# Nanobody substitutions against an HPr family phosphocarrier protein

The site on this HPr family phosphocarrier protein, from a Lentisphaerota bacterium, set exposed hydrophobic side chains beside polar and charged groups. A nanobody had to cover the former without leaving the latter short of hydrogen-bond partners. All structures and outcomes here were model predictions, and experiments might show different effects.

Target sequence: MCFLREAVFLITEVKILNRLGLHARPAALVAQCAAKFEAAISLTAQSGEAADAKSILSLLMLGAPCGSVLTLEAQGCDEAEALQVLSGLFAGKFDED

Starting nanobody: QVQLQESGGGLVQPGGSLRLSCAASGSTISNYIIGWYRQAPGKQREPVAISWYGRNPEYAEPVKGRFTISRDNAQNKVYLQMNSLKPEDTAVYYCWLDHLTSSLHSWGQGTQVTVSS

Structure prediction before any mutation:
Amino acid sequence: MCFLREAVFLITEVKILNRLGLHARPAALVAQCAAKFEAAISLTAQSGEAADAKSILSLLMLGAPCGSVLTLEAQGCDEAEALQVLSGLFAGKFDED
Amino acid sequence: QVQLQESGGGLVQPGGSLRLSCAASGSTISNYIIGWYRQAPGKQREPVAISWYGRNPEYAEPVKGRFTISRDNAQNKVYLQMNSLKPEDTAVYYCWLDHLTSSLHSWGQGTQVTVSS
């Protein structure tokens, strides 16, 4: 059983490194991966716009181009693993240039 | 090169229905992420519906319960069924796809939907 802790969540910064940015393929990869975790997971652009990392459409609404820095936030019992795995997707450029 | 052509737009009264079609040529659509975007006058283009194999479709909040995206892989087409249309749905609707290899993506030319009494 997993439940949210009120005052504790993990955050980190991730950078969009792939040439085409957060288009539909990377958004789907992020959402599919994020959906495996119980934690609530969000990505926030520097503009302040936030997206549910488990929703392809929410991620597309960010429209993050290459070079963007986003805040990745996870809150839940598996929050640390969620951040580690998702950060890896961004660092690996979603396996694209 | 994948080319996309939308059709099915038009003028409809509030509460009415339209079905948009997107015909793809140059490649099959079976393994692509495909969706519909729209652009209302004076607004930025926004996603409306997304279809990806192996997952349930996603819809923008304003259209949930009213719009349904579907595919016909045999005819290489994707559809957007739009029910209970509102004036706020007035926009040019674009079909869009993202190729899983090479990061290639394509847009259609758009089809106008006008909801007005």

Numbering ran sequentially along each chain, without an antibody scheme, and substitutions were always in the binder. Each mutant was made from and compared with the working design, the best one up to that point.

## W to Y at position 52

W52, in CDR2, lay against the target's A28 and Q32. The mutant was predicted to perform worse than the working design. It had no reliable pose, so the cause remained unclear.

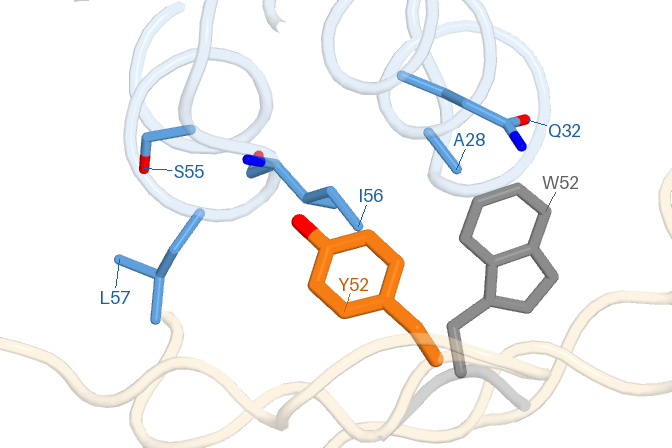
W to Y at position 52, overlaid on the earlier pose near target A28, Q32 and I56, with the old side chain gray, the new one orange and target residues blue. Here and below, any dashes link polar atoms that lie close in one sampled model; the text follows the consensus of the predictions, so the two can differ.

## D to N at position 98 and L to P at position 100

In CDR3, D98 hydrogen-bonded to the target's H23 and R25 backbone, while the L100 backbone bonded to R25. In terms of predicted binding, the pair was a large step backward. The model could not place it confidently. Asparagine removed a charge and proline constrained the backbone, and either might have disturbed the loop.

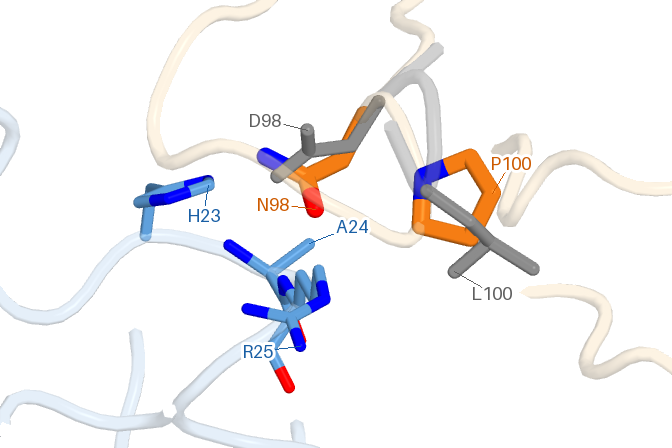
D to N at position 98 and L to P at position 100, overlaid on the earlier pose near target H23, A24 and R25.

## W to Y at position 52, S to T at position 102 and H to E at position 105

W52 touched the target's A28 and Q32, S102 had no lasting contact, and H105 grazed target L20. I read the prediction as a gain for binding, and this became the working design.

Y52 met target A28 and I56 and hydrogen-bonded to Q32, while binder R55 reached I56. T102 and E105 made no lasting contact, and D98 lost its bond to the target's R25 backbone. Tyrosine's ring and hydroxyl seemed suited to this mixed surface, but it had fared worse alone and could not take sole credit.

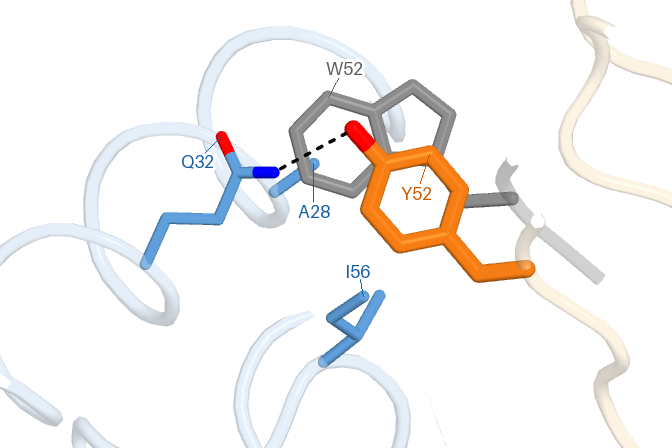
W to Y at position 52, beside target A28, Q32 and I56.

## R to D at position 55, L to R at position 100 and S to T at position 103

R55 bonded to the target's K54 backbone and rested on I56. The L100 backbone bonded to target R25, and S103 brushed L20 and H23. The mutant was predicted to perform far worse than the working design. Without a dependable pose, no single substitution could be blamed.

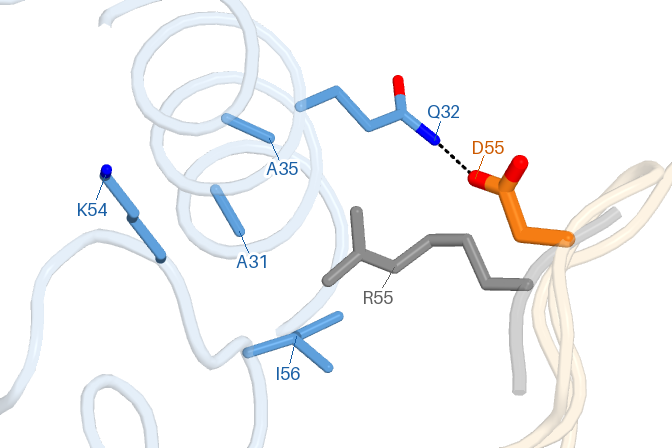
R to D at position 55, near target Q32, K54 and I56.

## R to V at position 55, E to A at position 58 and D to W at position 98

R55 engaged the target's K54 and I56, and D98 touched A24. Binder E58 hydrogen-bonded to target S55 and the backbone of I56 and L57. For computed binding, this was a major step backward, with no trustworthy pose. Alanine could not supply glutamate's bonds, though the other substitutions may also have hurt.

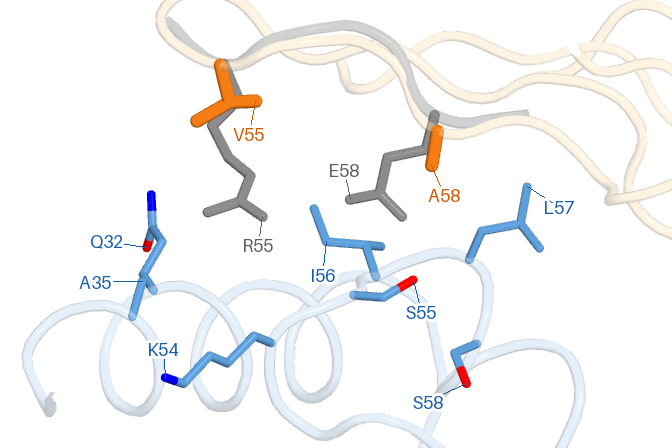
E to A at position 58 and R to V at position 55, overlaid on the earlier pose near target K54, S55, I56 and L57.

## R to D at position 55 and S to P at position 103

R55 contacted the target's K54 and I56, while S103 skimmed L20 and H23. I took the prediction as a loss for binding. P103 reached target L20 and E96, but D55 had no stable contact and binder I50 left target L57. The new contacts apparently did not offset the losses.

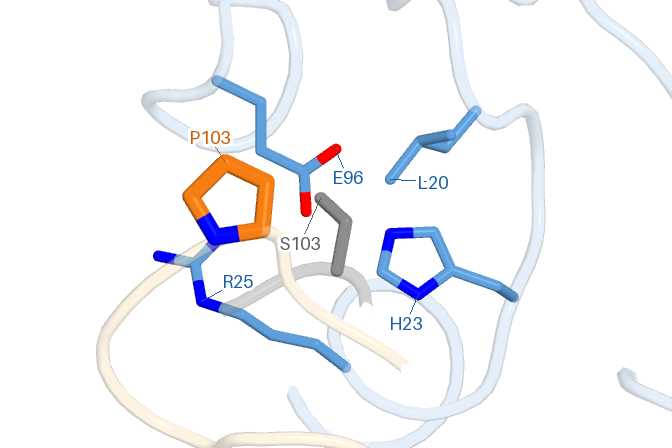
S to P at position 103, near target L20, H23, R25 and E96.

## W to S at position 96 and S to T at position 103

Binder W96 rested on the target's A24, and S103 lightly touched L20 and H23. The mutant was predicted to outperform the working design and replaced it.

S96 made no lasting contact, while T103 met target E96. Binder I33, I50 and L100 gained packing against target A28, L60 and L29, respectively. Removing the bulky ring may have let the surfaces settle together, although neither substitution was tested alone.

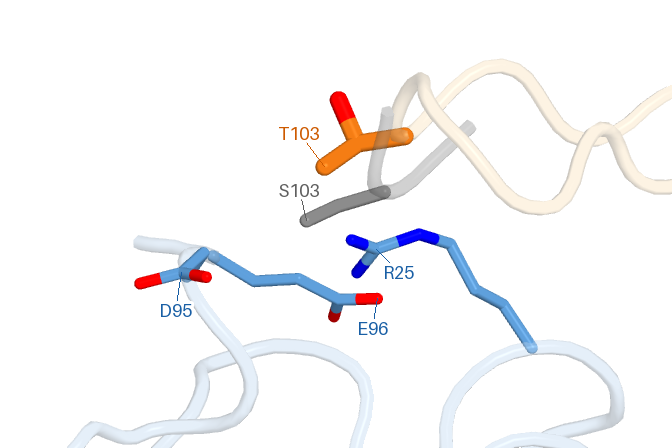
S to T at position 103, near target R25, D95 and E96, with the old binder overlaid on the new pose.

## L to R at position 100

L100 touched the target's L29 and bonded through its backbone to R25. In predicted binding, arginine was neither a gain nor a loss, and leucine stayed. R100 lost the L29 contact but kept the backbone bond, suggesting that leucine's packing was dispensable.

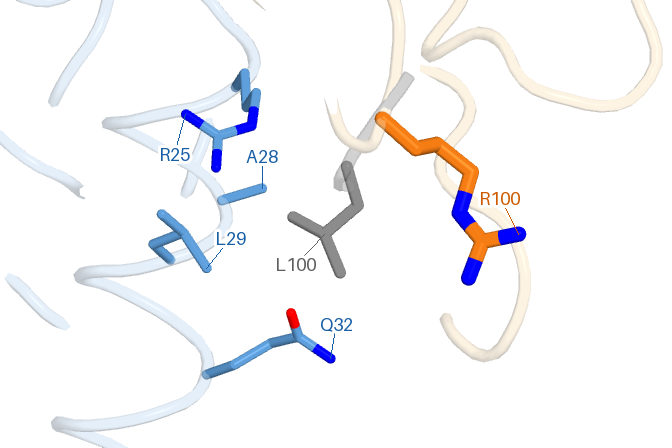
L to R at position 100, near target R25, A28, L29 and Q32.

## R to V at position 55

R55 reached the target's K54 backbone and I56. I saw the computed result as a loss for binding. V55 held neither contact, probably because it was short and its side chain could not hydrogen-bond. Binder L100 also left target L29, although D98 gained bonds to the backbone of A24 and R25.

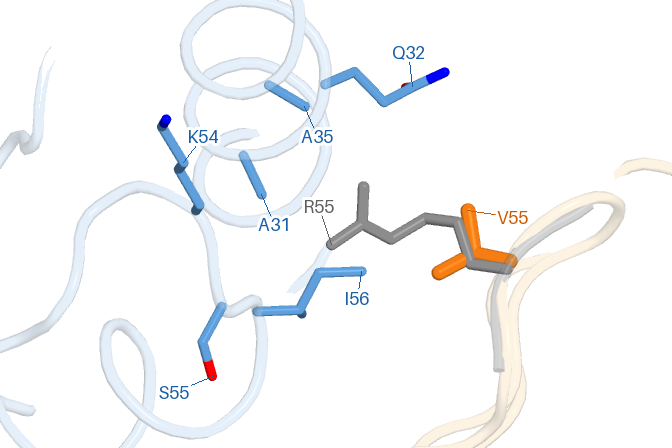
R to V at position 55, near target Q32, K54 and I56.

## I to L at position 50, E to I at position 58 and L to V at position 100

I50 covered the target's I56, L57 and L60, E58 bonded along S55 to L57, and L100 contacted R25 and L29. The mutant was predicted to perform much worse than the working design.

L50 kept the same partners and V100 kept the backbone bond, but I58 only touched target L57, and binder R55 lost its contacts. Losing glutamate was the likeliest cause, since exposed backbone amides need an acceptor that isoleucine's side chain lacks.

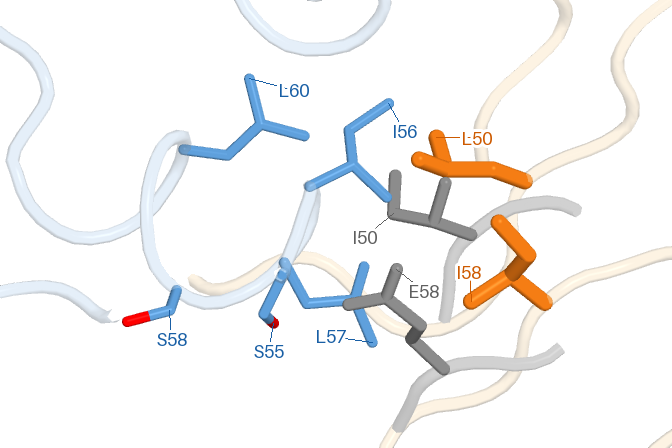
E to I at position 58 and I to L at position 50, beside target S55, I56, L57 and L60.

## R to D at position 55 and D to S at position 98

R55 engaged the target's K54 and I56, while D98 bonded to H23 and touched A24. In modelled binding, the pair brought neither gain nor loss and was not kept. D55 had no lasting contact and S98 only grazed target A24. The contacts did not explain this tolerance, but neither original residue appeared indispensable.

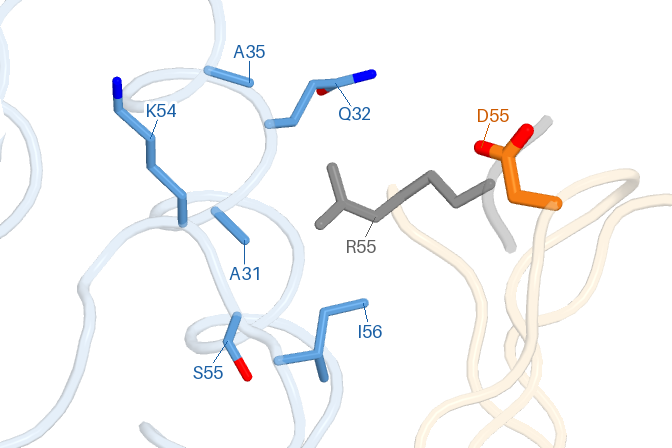
R to D at position 55, near target Q32, K54 and I56.

## R to L at position 55, H to Q at position 99 and L to F at position 100

R55 contacted the target's K54 and I56, H99 brushed R25, and L100 met R25 and L29. I read this as a large predicted loss for binding. L55 only grazed target Q32, Q99 still brushed R25, and F100 lost steady contact altogether. Loosening both loops at once may have been the cause.

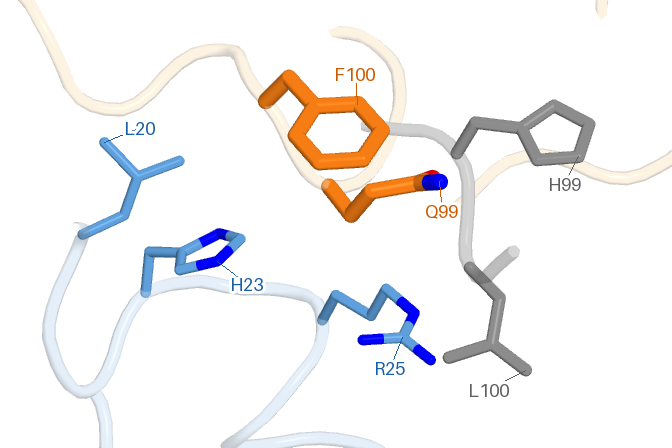
L to F at position 100 and H to Q at position 99, near target L20, H23 and R25, with the old binder overlaid on the new pose.

## Y to S at position 59 and L to I at position 100

Y59 skimmed the target's L57, and L100 contacted R25 and L29. The mutant was predicted to perform on par with the working design, which stayed. S59 and I100 retained those contacts, consistent with a peripheral position and a conservative exchange.

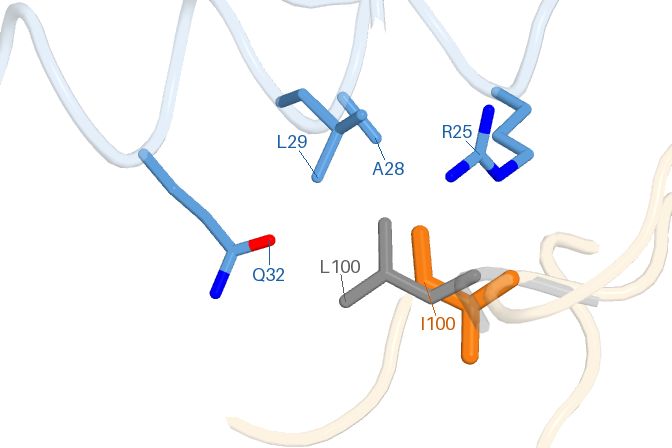
L to I at position 100, near target R25, A28, L29 and Q32.

## Y to H at position 52

Y52 at this stage rested on the target's I56. For predicted binding, histidine was neither better nor worse, and tyrosine remained. H52 also met I56, so a smaller polar ring apparently sufficed.

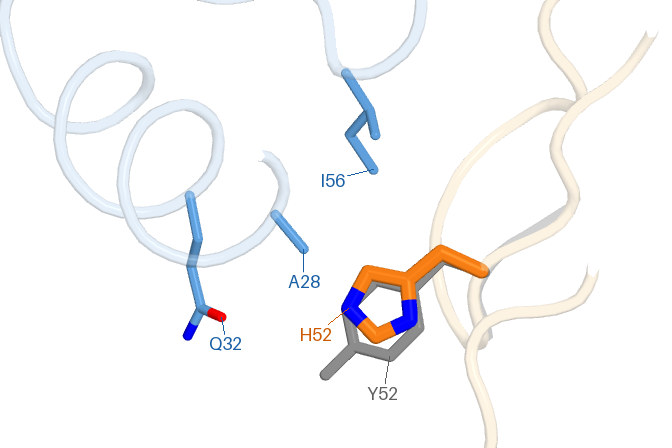
Y to H at position 52, beside target A28, Q32 and I56.

## Y to I at position 59

Y59 made only glancing contact with the target's L57. To my eye, the substitution was a non-event for predicted binding, and it was not adopted. I59 likewise grazed L57, again suggesting that this side chain contributed little.

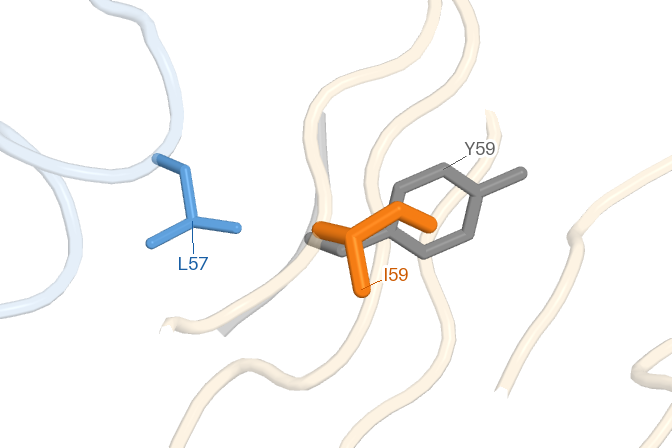
Y to I at position 59, beside target L57.

## T to Q at position 102

T102 by then bonded through its backbone to the target's R25. The mutant was predicted to perform better and became the working design.

Q102 itself only brushed R25. However, binder D98 gained bonds to the target's A24 and R25 backbone and Y52 regained A28, while I33 left A28 and L100 left L29. The benefit may have come indirectly through loop positioning, though similar D98 bonds had appeared in mutants that did not improve.

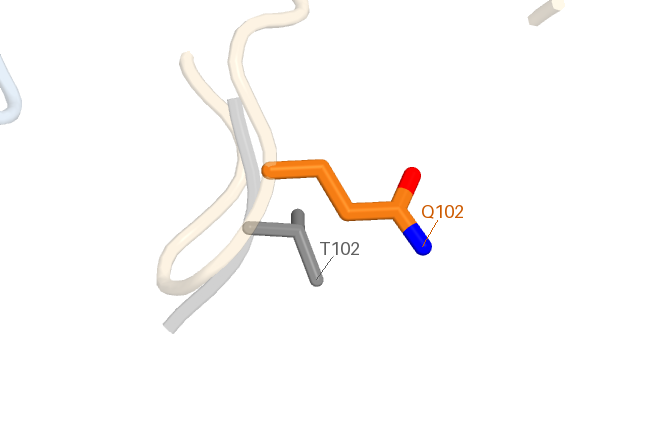
T to Q at position 102, with no target residue close enough to be drawn.

## N to L at position 31, L to R at position 100 and Q to T at position 102

N31, in CDR1, had no stable contact, the L100 backbone bonded to the target's R25, and Q102 grazed R25. In computed binding, this was a large step backward. Contacts at these positions were essentially unchanged and offered no explanation, although the return to threonine undid the preceding gain.

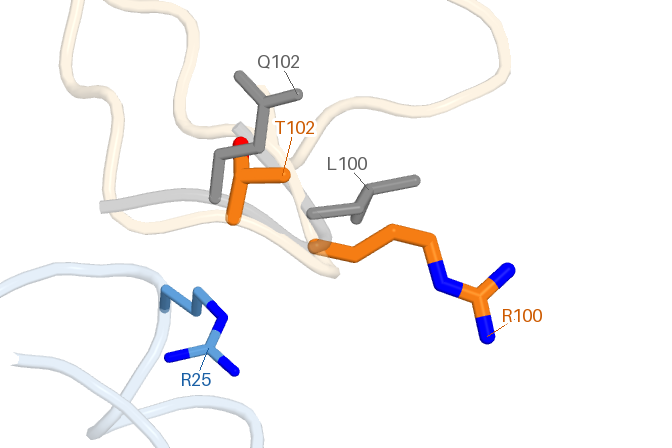
L to R at position 100 and Q to T at position 102, near target R25.

## D to Y at position 98

D98 bonded to the target's H23 and to the backbone of A24 and R25. I read the prediction as a heavy loss for binding. Y98 lay against target A24 and A28 without those bonds, and the pose shifted, with binder I50 leaving target L60 and Y52 leaving A28. Since serine had been tolerated in a paired substitution, bulk probably mattered more than the lost charge.

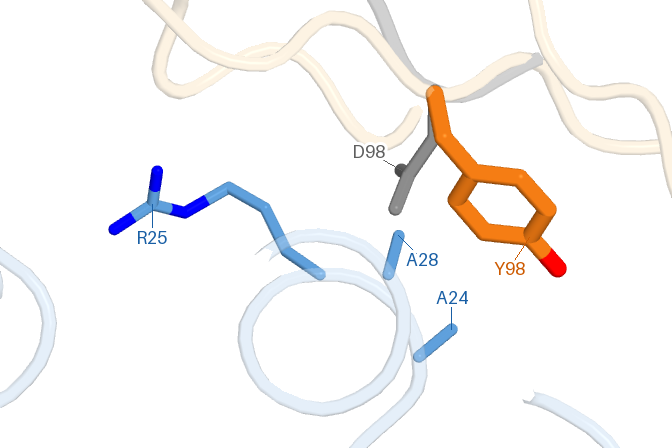
D to Y at position 98, near target A24, R25 and A28, with the old binder overlaid on the new pose.

## What the target wanted from a binder

The best design carried Y52, S96, Q102, T103 and E105. It was predicted to bind far better than the start, with a confidently modelled interface.

Final nanobody: QVQLQESGGGLVQPGGSLRLSCAASGSTISNYIIGWYRQAPGKQREPVAISYYGRNPEYAEPVKGRFTISRDNAQNKVYLQMNSLKPEDTAVYYCSLDHLTQTLESWGQGTQVTVSS

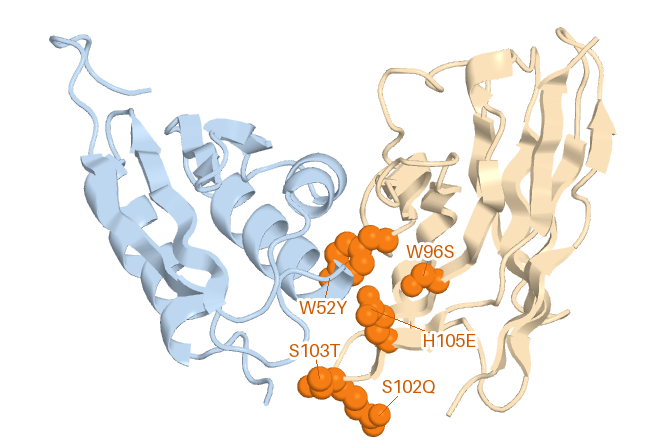
The final complex, with the target pale blue, the binder pale orange and side chains that differ from the start as orange spheres.

The predictions favored hydrophobic cover from binder P47 and I50 over the target's patch of L57, L60 and M61, with I33 against target A24 and R25. They favored a polar ring at position 52, facing target A28, Q32 and I56. Arginine at position 55 reached the target's K54 backbone and beat valine, though it was not always needed.

Polar anchors flanked this packing. Binder E58 bonded along target S55 to L57, and both mutants lacking it fared far worse, albeit with other substitutions present. Position 98 suited a small polar residue, with aspartate bonding to target H23 and the adjoining backbone. Position 100 contributed mainly a backbone bond to target R25 and accepted leucine, isoleucine or arginine. The models also favored glutamine over threonine at position 102, and S96 together with T103, which lay against target L20 and E96.

The predictions argued against bulky rings at position 98, nonpolar replacements at positions 55 and 58, and combinations that broke the backbone bond from position 100.